# Shaping a minibinder for a bacterial SCP2 domain

The target is a bacterial SCP2 domain-containing protein: MENNSETTMLGGQAIDAASVDPAEFAANVARASDEELAQAMSSELRGLILDEIFKRMQQHVRADRVRGVQAVIHWRIKGRPDGGVDEYQVVLENGQCTVSRELDREPRVAIELDGVDFLRLVTGGRSGPDLFMSGKLQVRGDLVFAAQVQGLFDIPKAA

The starting binder is a helical miniprotein of 91 residues: NDGPALSPAELQELLKTPAGQELFFRVAQDVAGRLKGRSPAERRRAIREALSKPDSPEVRRALSKMEPSRLKELERVYQRLLRRAKRRARQ

The target site offers nonpolar side chains on helices: Pro129, Phe132, Met133, Leu143, Val144 and Ala147. Its polar partners include Ser127, Asp130 and a strand that presents Gln138 and the backbone of Val139. The binder faces the site with its first three helices. Throughout, residues numbered above 91 are the target's, and the rest are the binder's.

All structures and binding changes here are computed, and none has been checked by measurement. Each round mutates the baseline, the best design so far, and mutations carry forward only where stated.

## Round 1

What happens with Phe24Val and Arg26Glu, both in helix 2?

Prediction: Computed binding goes down sharply, and no reliable complex emerges. In the baseline, Phe24 rests against the target's Pro129, Phe132 and Met133, while Arg26 touches Val144. Either the lost ring or the reversed charge could be responsible.

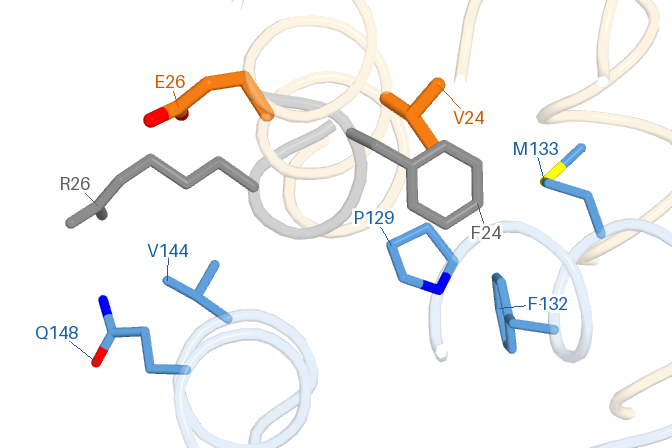
Phe24Val and Arg26Glu, with old side chains gray, new ones orange, and target residues including Pro129, Phe132, Met133 and Val144 blue. In every panel, a dashed line is a polar contact in that particular model; the description keeps to bonds found in a majority of the models.

## Round 2

How about Pro40Ser in helix 3 with Val59Thr in helix 4?

Prediction: The pair is predicted to improve binding, and both mutations join the baseline. Pro40 has no lasting target contact, whereas Ser40 hydrogen-bonds to Gln138 and the Val139 backbone. Position 59 makes no steady contact either way.

The binder also shifts: Leu15 gains Ser127, Asp130 and Met133, while Phe25 leaves Gly128, Pro129 and Phe132. The new bonds to the strand are a plausible cause, though neither mutation is tested alone.

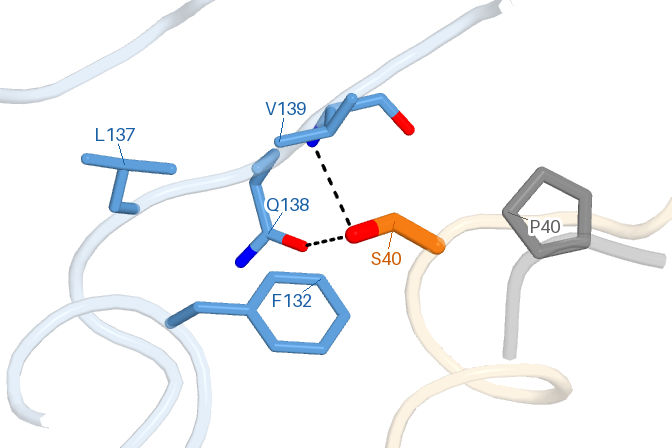
Pro40Ser near target Gln138 and Val139, with the old binder laid onto the new pose.

## Round 3

What do Arg44Phe and Arg48Ala do in helix 3?

Prediction: The variant is far less likely to bind, by the model, and has no dependable placement. Arg44 hydrogen-bonds to Gln138 and the Phe132 backbone, and Arg48 to the Met133 backbone. Neither new side chain can donate such bonds, which may explain the loss.

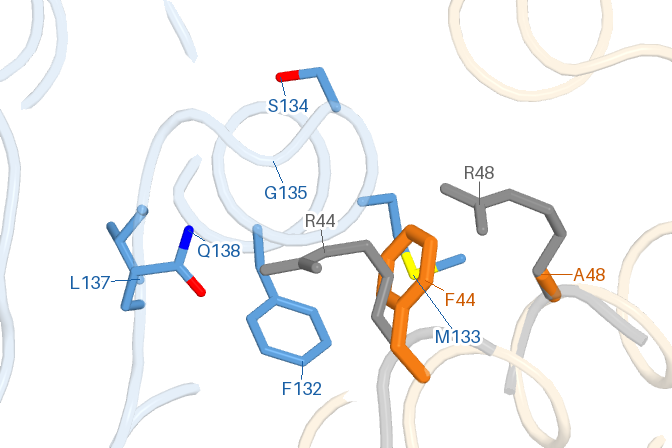
Arg44Phe and Arg48Ala, overlaid on the earlier pose, beside target Phe132, Met133 and Gln138.

## Round 4

What does Phe24Val do alone?

Prediction: Computed binding drops steeply, leaving no convincing complex, so this mutation is damaging even without Arg26Glu. Valine is probably too short to span Pro129, Phe132 and Met133 as the aromatic ring does.

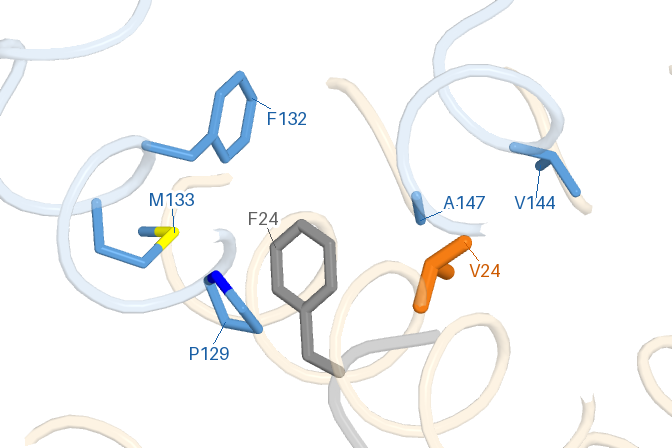
Phe24Val facing target Pro129, Phe132 and Met133.

## Round 5

What if Phe24Pro comes with Arg44Lys?

Prediction: Together they are predicted to impair binding severely, with no trustworthy pose. Proline removes the ring and tends to disrupt helices. Lysine keeps the charge but lacks arginine's broad head, which bridges Gln138 and the Phe132 backbone. The two effects cannot be separated here.

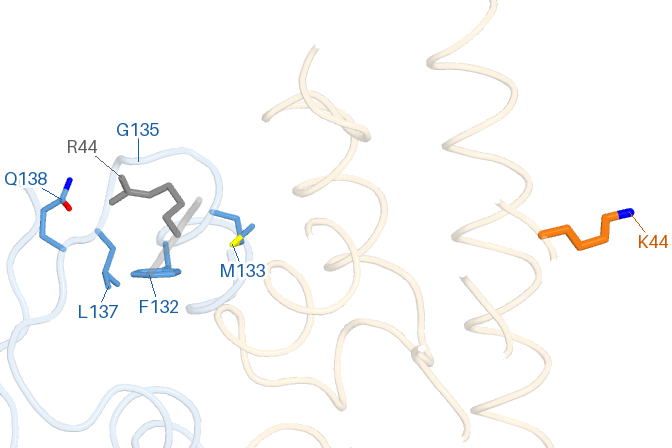
Arg44Lys, overlaid on the earlier pose, near target Phe132 and Gln138.

## Round 6

How does Gln12Glu, in helix 1, fare?

Prediction: By the model, this design is much less likely to bind, and its position becomes uncertain. Gln12 only grazes Arg126 and Asp130, so lost contacts explain little. Repulsion between the new negative charge and Asp130 is one possibility.

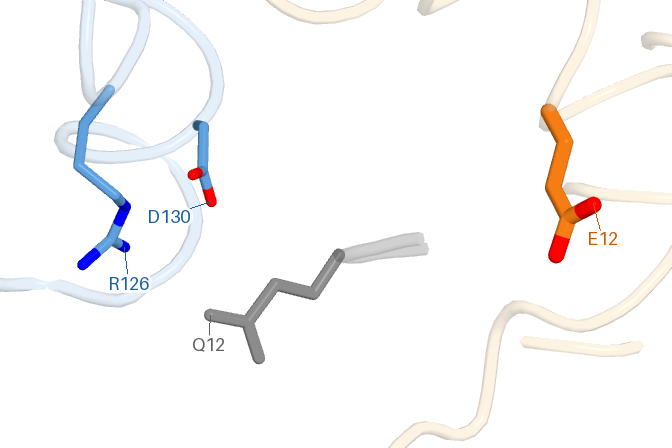
Gln12Glu, overlaid on the earlier pose, with target Arg126 and Asp130.

## Round 7

What follows from Leu15Lys in helix 1 and Arg43Ile in helix 3?

Prediction: Computed binding falls a long way, and no clear pose remains. Leu15 lies against Pro129, Asp130 and Met133, a largely nonpolar spot that may suit lysine poorly. Arg43 hydrogen-bonds to the backbone of Val139 and Gly141, which an isoleucine side chain cannot do.

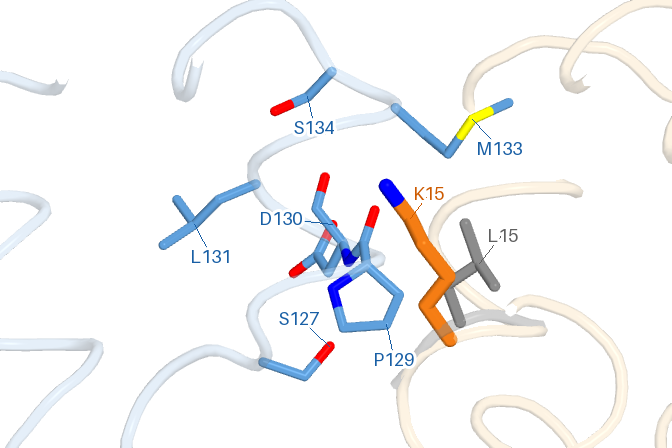
Leu15Lys, overlaid on the earlier pose, beside target Pro129, Asp130 and Met133.

## Round 8

What if two nonpolar residues trade places, as Leu15Phe and Phe24Leu?

Prediction: The swap is predicted to impair binding. Phe15 merely brushes Pro129 and Met133 and lacks Leu15's backbone hydrogen bond to Ser127, while Leu24 misses Phe132. The binder shifts, moving Phe25 from Val144 and Gln148 onto Pro129, Phe132 and Leu143. Shape appears to matter as well as hydrophobicity.

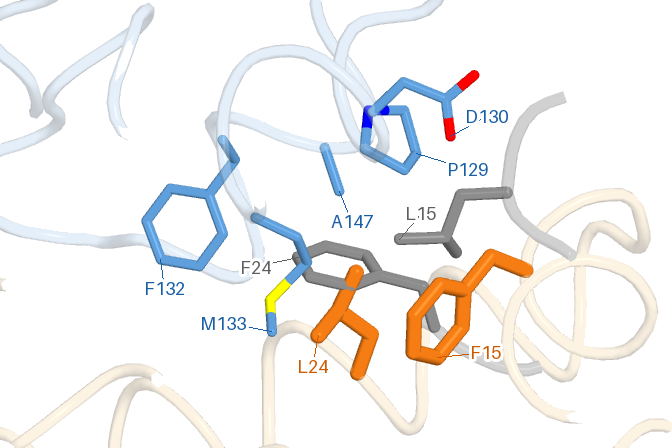
Phe24Leu and Leu15Phe with target Pro129, Phe132 and Met133.

## Round 9

Where do Arg44Glu and, in helix 5, Gln79Arg lead?

Prediction: Computed binding goes far down, without a credible complex. Gln79 has no regular target contact. Glutamate at 44 would bring negative charge toward oxygens that accept arginine's hydrogen bonds, a possible cause that this pair does not isolate.

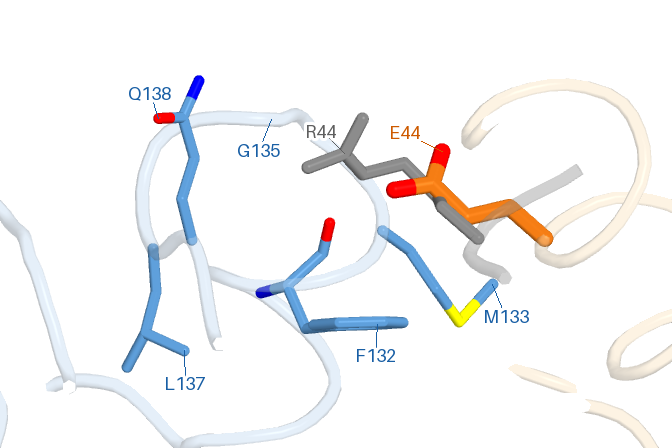
Arg44Glu near target Phe132, Met133 and Gln138.

## Round 10

What is the effect of Ile47Met in helix 3?

Prediction: Computed binding goes up, and Met47 enters the baseline. Both side chains touch the target's Met133, so the contacts alone do not explain the gain. Flexible, unbranched methionine may fit against it more easily.

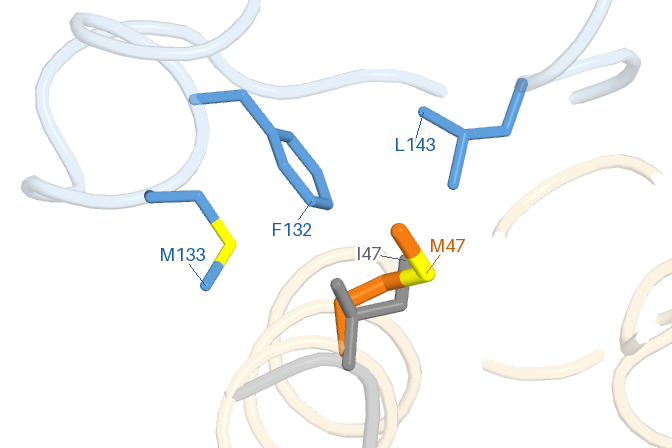
Ile47Met with target Phe132, Met133 and Leu143.

## Round 11

How does the binder respond to Leu15Gln with Ser40His?

Prediction: It is far less likely to bind, by the model, which cannot place it with confidence. Glutamine puts a polar amide where leucine covers Pro129 and Met133. Histidine may be too bulky for serine's place beside Gln138 and Val139.

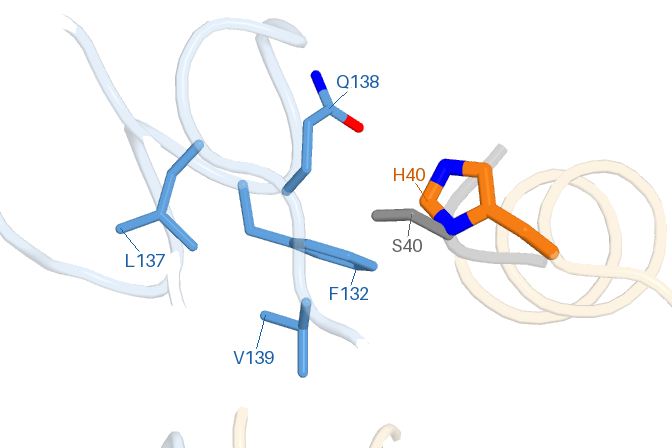
Ser40His, overlaid on the earlier pose, beside target Gln138 and Val139.

## Round 12

What about Leu15Ile with Ala28Thr in helix 2?

Prediction: Computed binding is about unchanged, so the baseline stays. Ile15 keeps Pro129 and Met133 but loses Asp130 and the bond to Ser127. Thr28 retains alanine's contact with Leu143 and adds Val144. Gains and losses, here and elsewhere, may cancel.

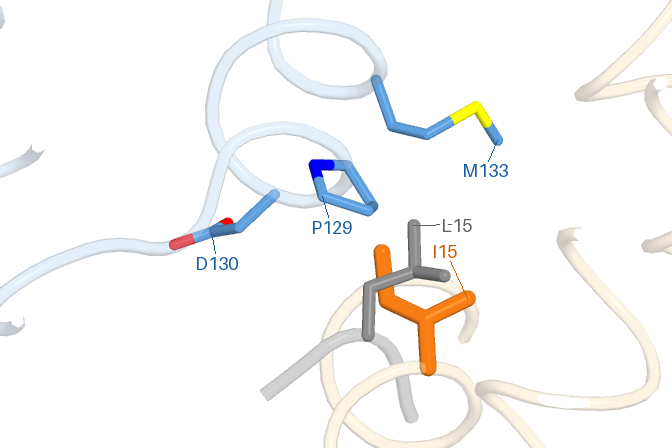
Leu15Ile with target Pro129, Asp130 and Met133.

## Round 13

What does Arg48Gly do on its own?

Prediction: It is predicted to impair binding greatly, leaving no well-defined complex. In this baseline Arg48 touches only Met133, which seems little for so large an effect. Glycine may also loosen helix 3, which holds several interface residues.

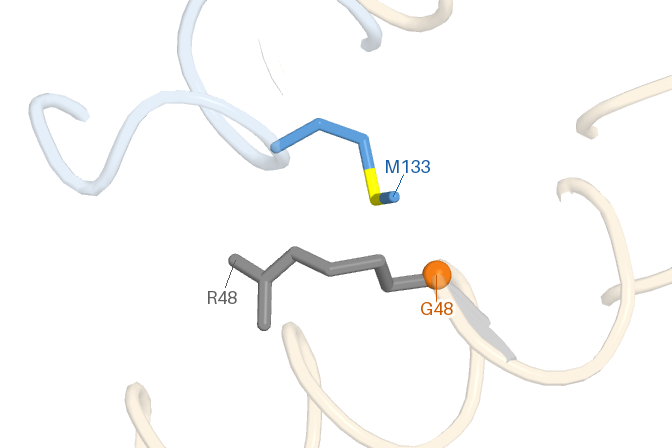
Arg48Gly, overlaid on the earlier pose, next to target Met133.

## Round 14

Which way does binding move with Phe25Ile in helix 2 and Ser40Asn?

Prediction: The design is more likely to bind, by the model, and both mutations carry forward. Ile25 keeps Gln148 and exchanges Val144 for Ala147. Asn40 gives up the hydrogen bond to Gln138, keeps the one to the Val139 backbone, and nestles against Phe132, Gln138 and Val139. Arg43 also gains Leu143. Better packing may underlie the gain, but neither mutation can be credited alone.

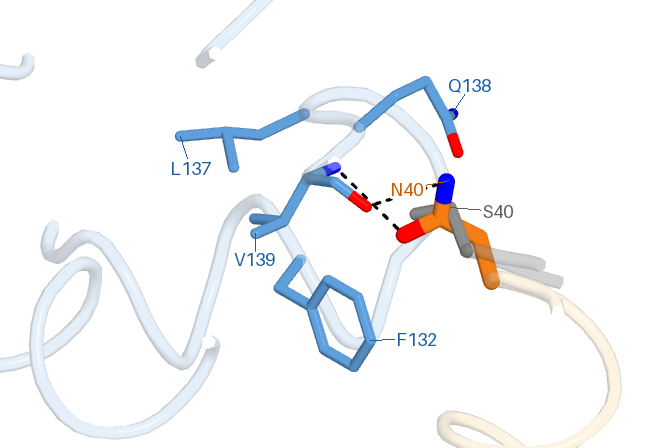
Ser40Asn among target Phe132, Gln138 and Val139.

## Round 15

What comes of the adjacent mutations Arg43Pro and Arg44Met?

Prediction: Computed binding goes down heavily. Pro43 hardly reaches Phe132 and Leu143, and Met44 keeps only a contact with Phe132. The hydrogen bonds of both arginines vanish, and proline may distort helix 3. A bond regained between Arg48 and the Met133 backbone does not make up the difference.

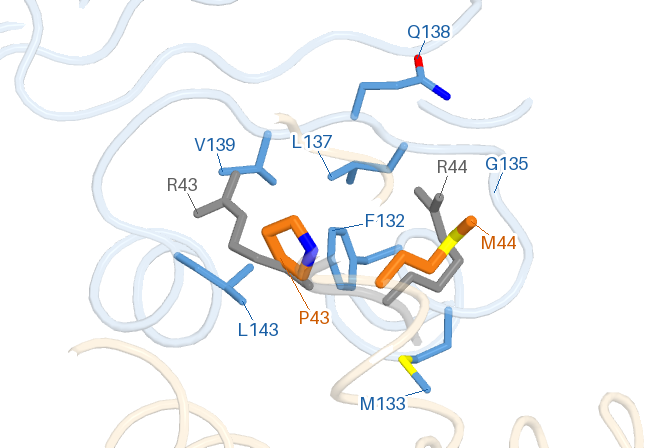
Arg44Met and Arg43Pro near target Phe132, Gln138, Val139 and Leu143.

## Round 16

How does Gln12Asn compare with the baseline?

Prediction: It is about as likely to bind, by the model, and is not kept. Gln12 now hydrogen-bonds to Asp130, whereas the shorter asparagine only skims Asp130, Met133 and Ser134. That bond may be dispensable, or offset by one that Arg48 gains to the Met133 backbone.

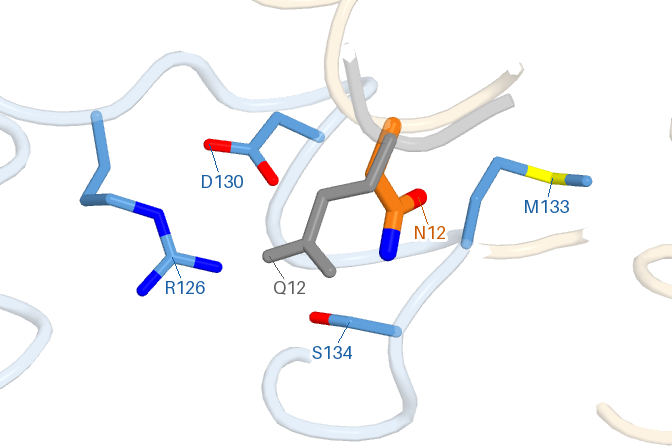
Gln12Asn with target Asp130, Met133 and Ser134.

## Round 17

What happens when Gln21Asn in helix 2 accompanies Arg44Trp?

Prediction: The pair is predicted to impair binding strongly, and yields no reliable pose. Shortening Gln21 may cost its contact with Ser127. Bulky, rigid tryptophan is unlikely to reproduce arginine's bonds to both Gln138 and the Phe132 backbone.

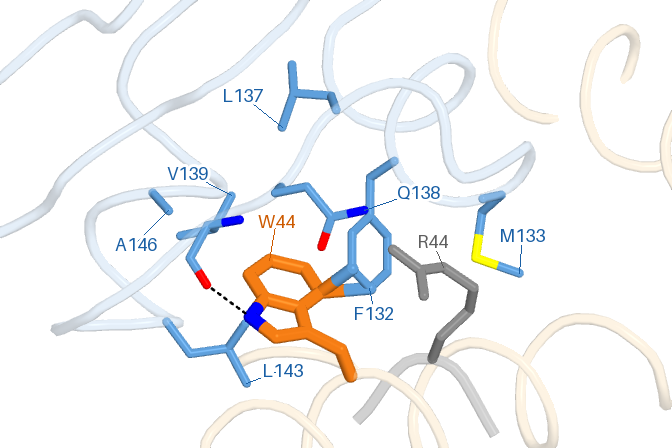
Arg44Trp near target Phe132, Met133 and Gln138.

## The final design

The best design comes from round 14 and carries Phe25Ile, Pro40Asn (by way of serine), Ile47Met and Val59Thr. Its interface is confidently modelled, and its computed binding is far above the starting design's.

Final sequence: NDGPALSPAELQELLKTPAGQELFIRVAQDVAGRLKGRSNAERRRAMREALSKPDSPETRRALSKMEPSRLKELERVYQRLLRRAKRRARQ

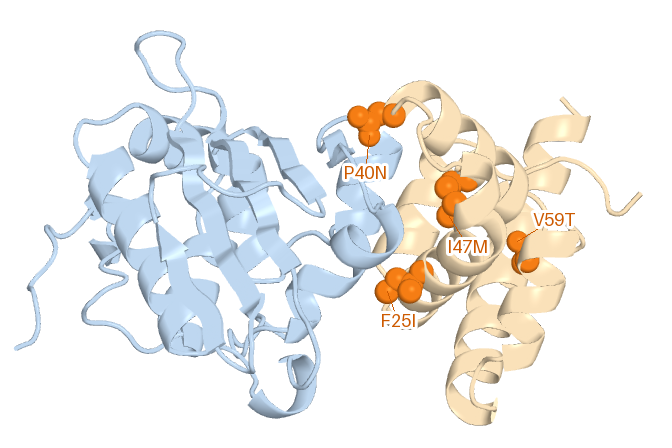
The final complex, with the target pale blue, the binder pale orange, and side chains that differ from the start as orange spheres.

## What does this target want from a binder?

The predictions favor well-fitted nonpolar side chains over the target's Pro129, Phe132 and Met133: phenylalanine at binder position 24, leucine or perhaps isoleucine at 15, and methionine at 47. Isoleucine at 25, tested only alongside Asn40, covers Ala147 and Gln148.

They also favor hydrogen-bond donors on helix 3, facing Gln138 and the backbone of Phe132, Val139 and Gly141. That means a compact polar residue at 40 and arginines at 43 and 44, although these positions are only ever mutated together with another.

The predictions argue against valine at 24, negative charge at 12 and glycine at 48. Less directly, they discourage polar side chains at 15 and proline within the contacting helices.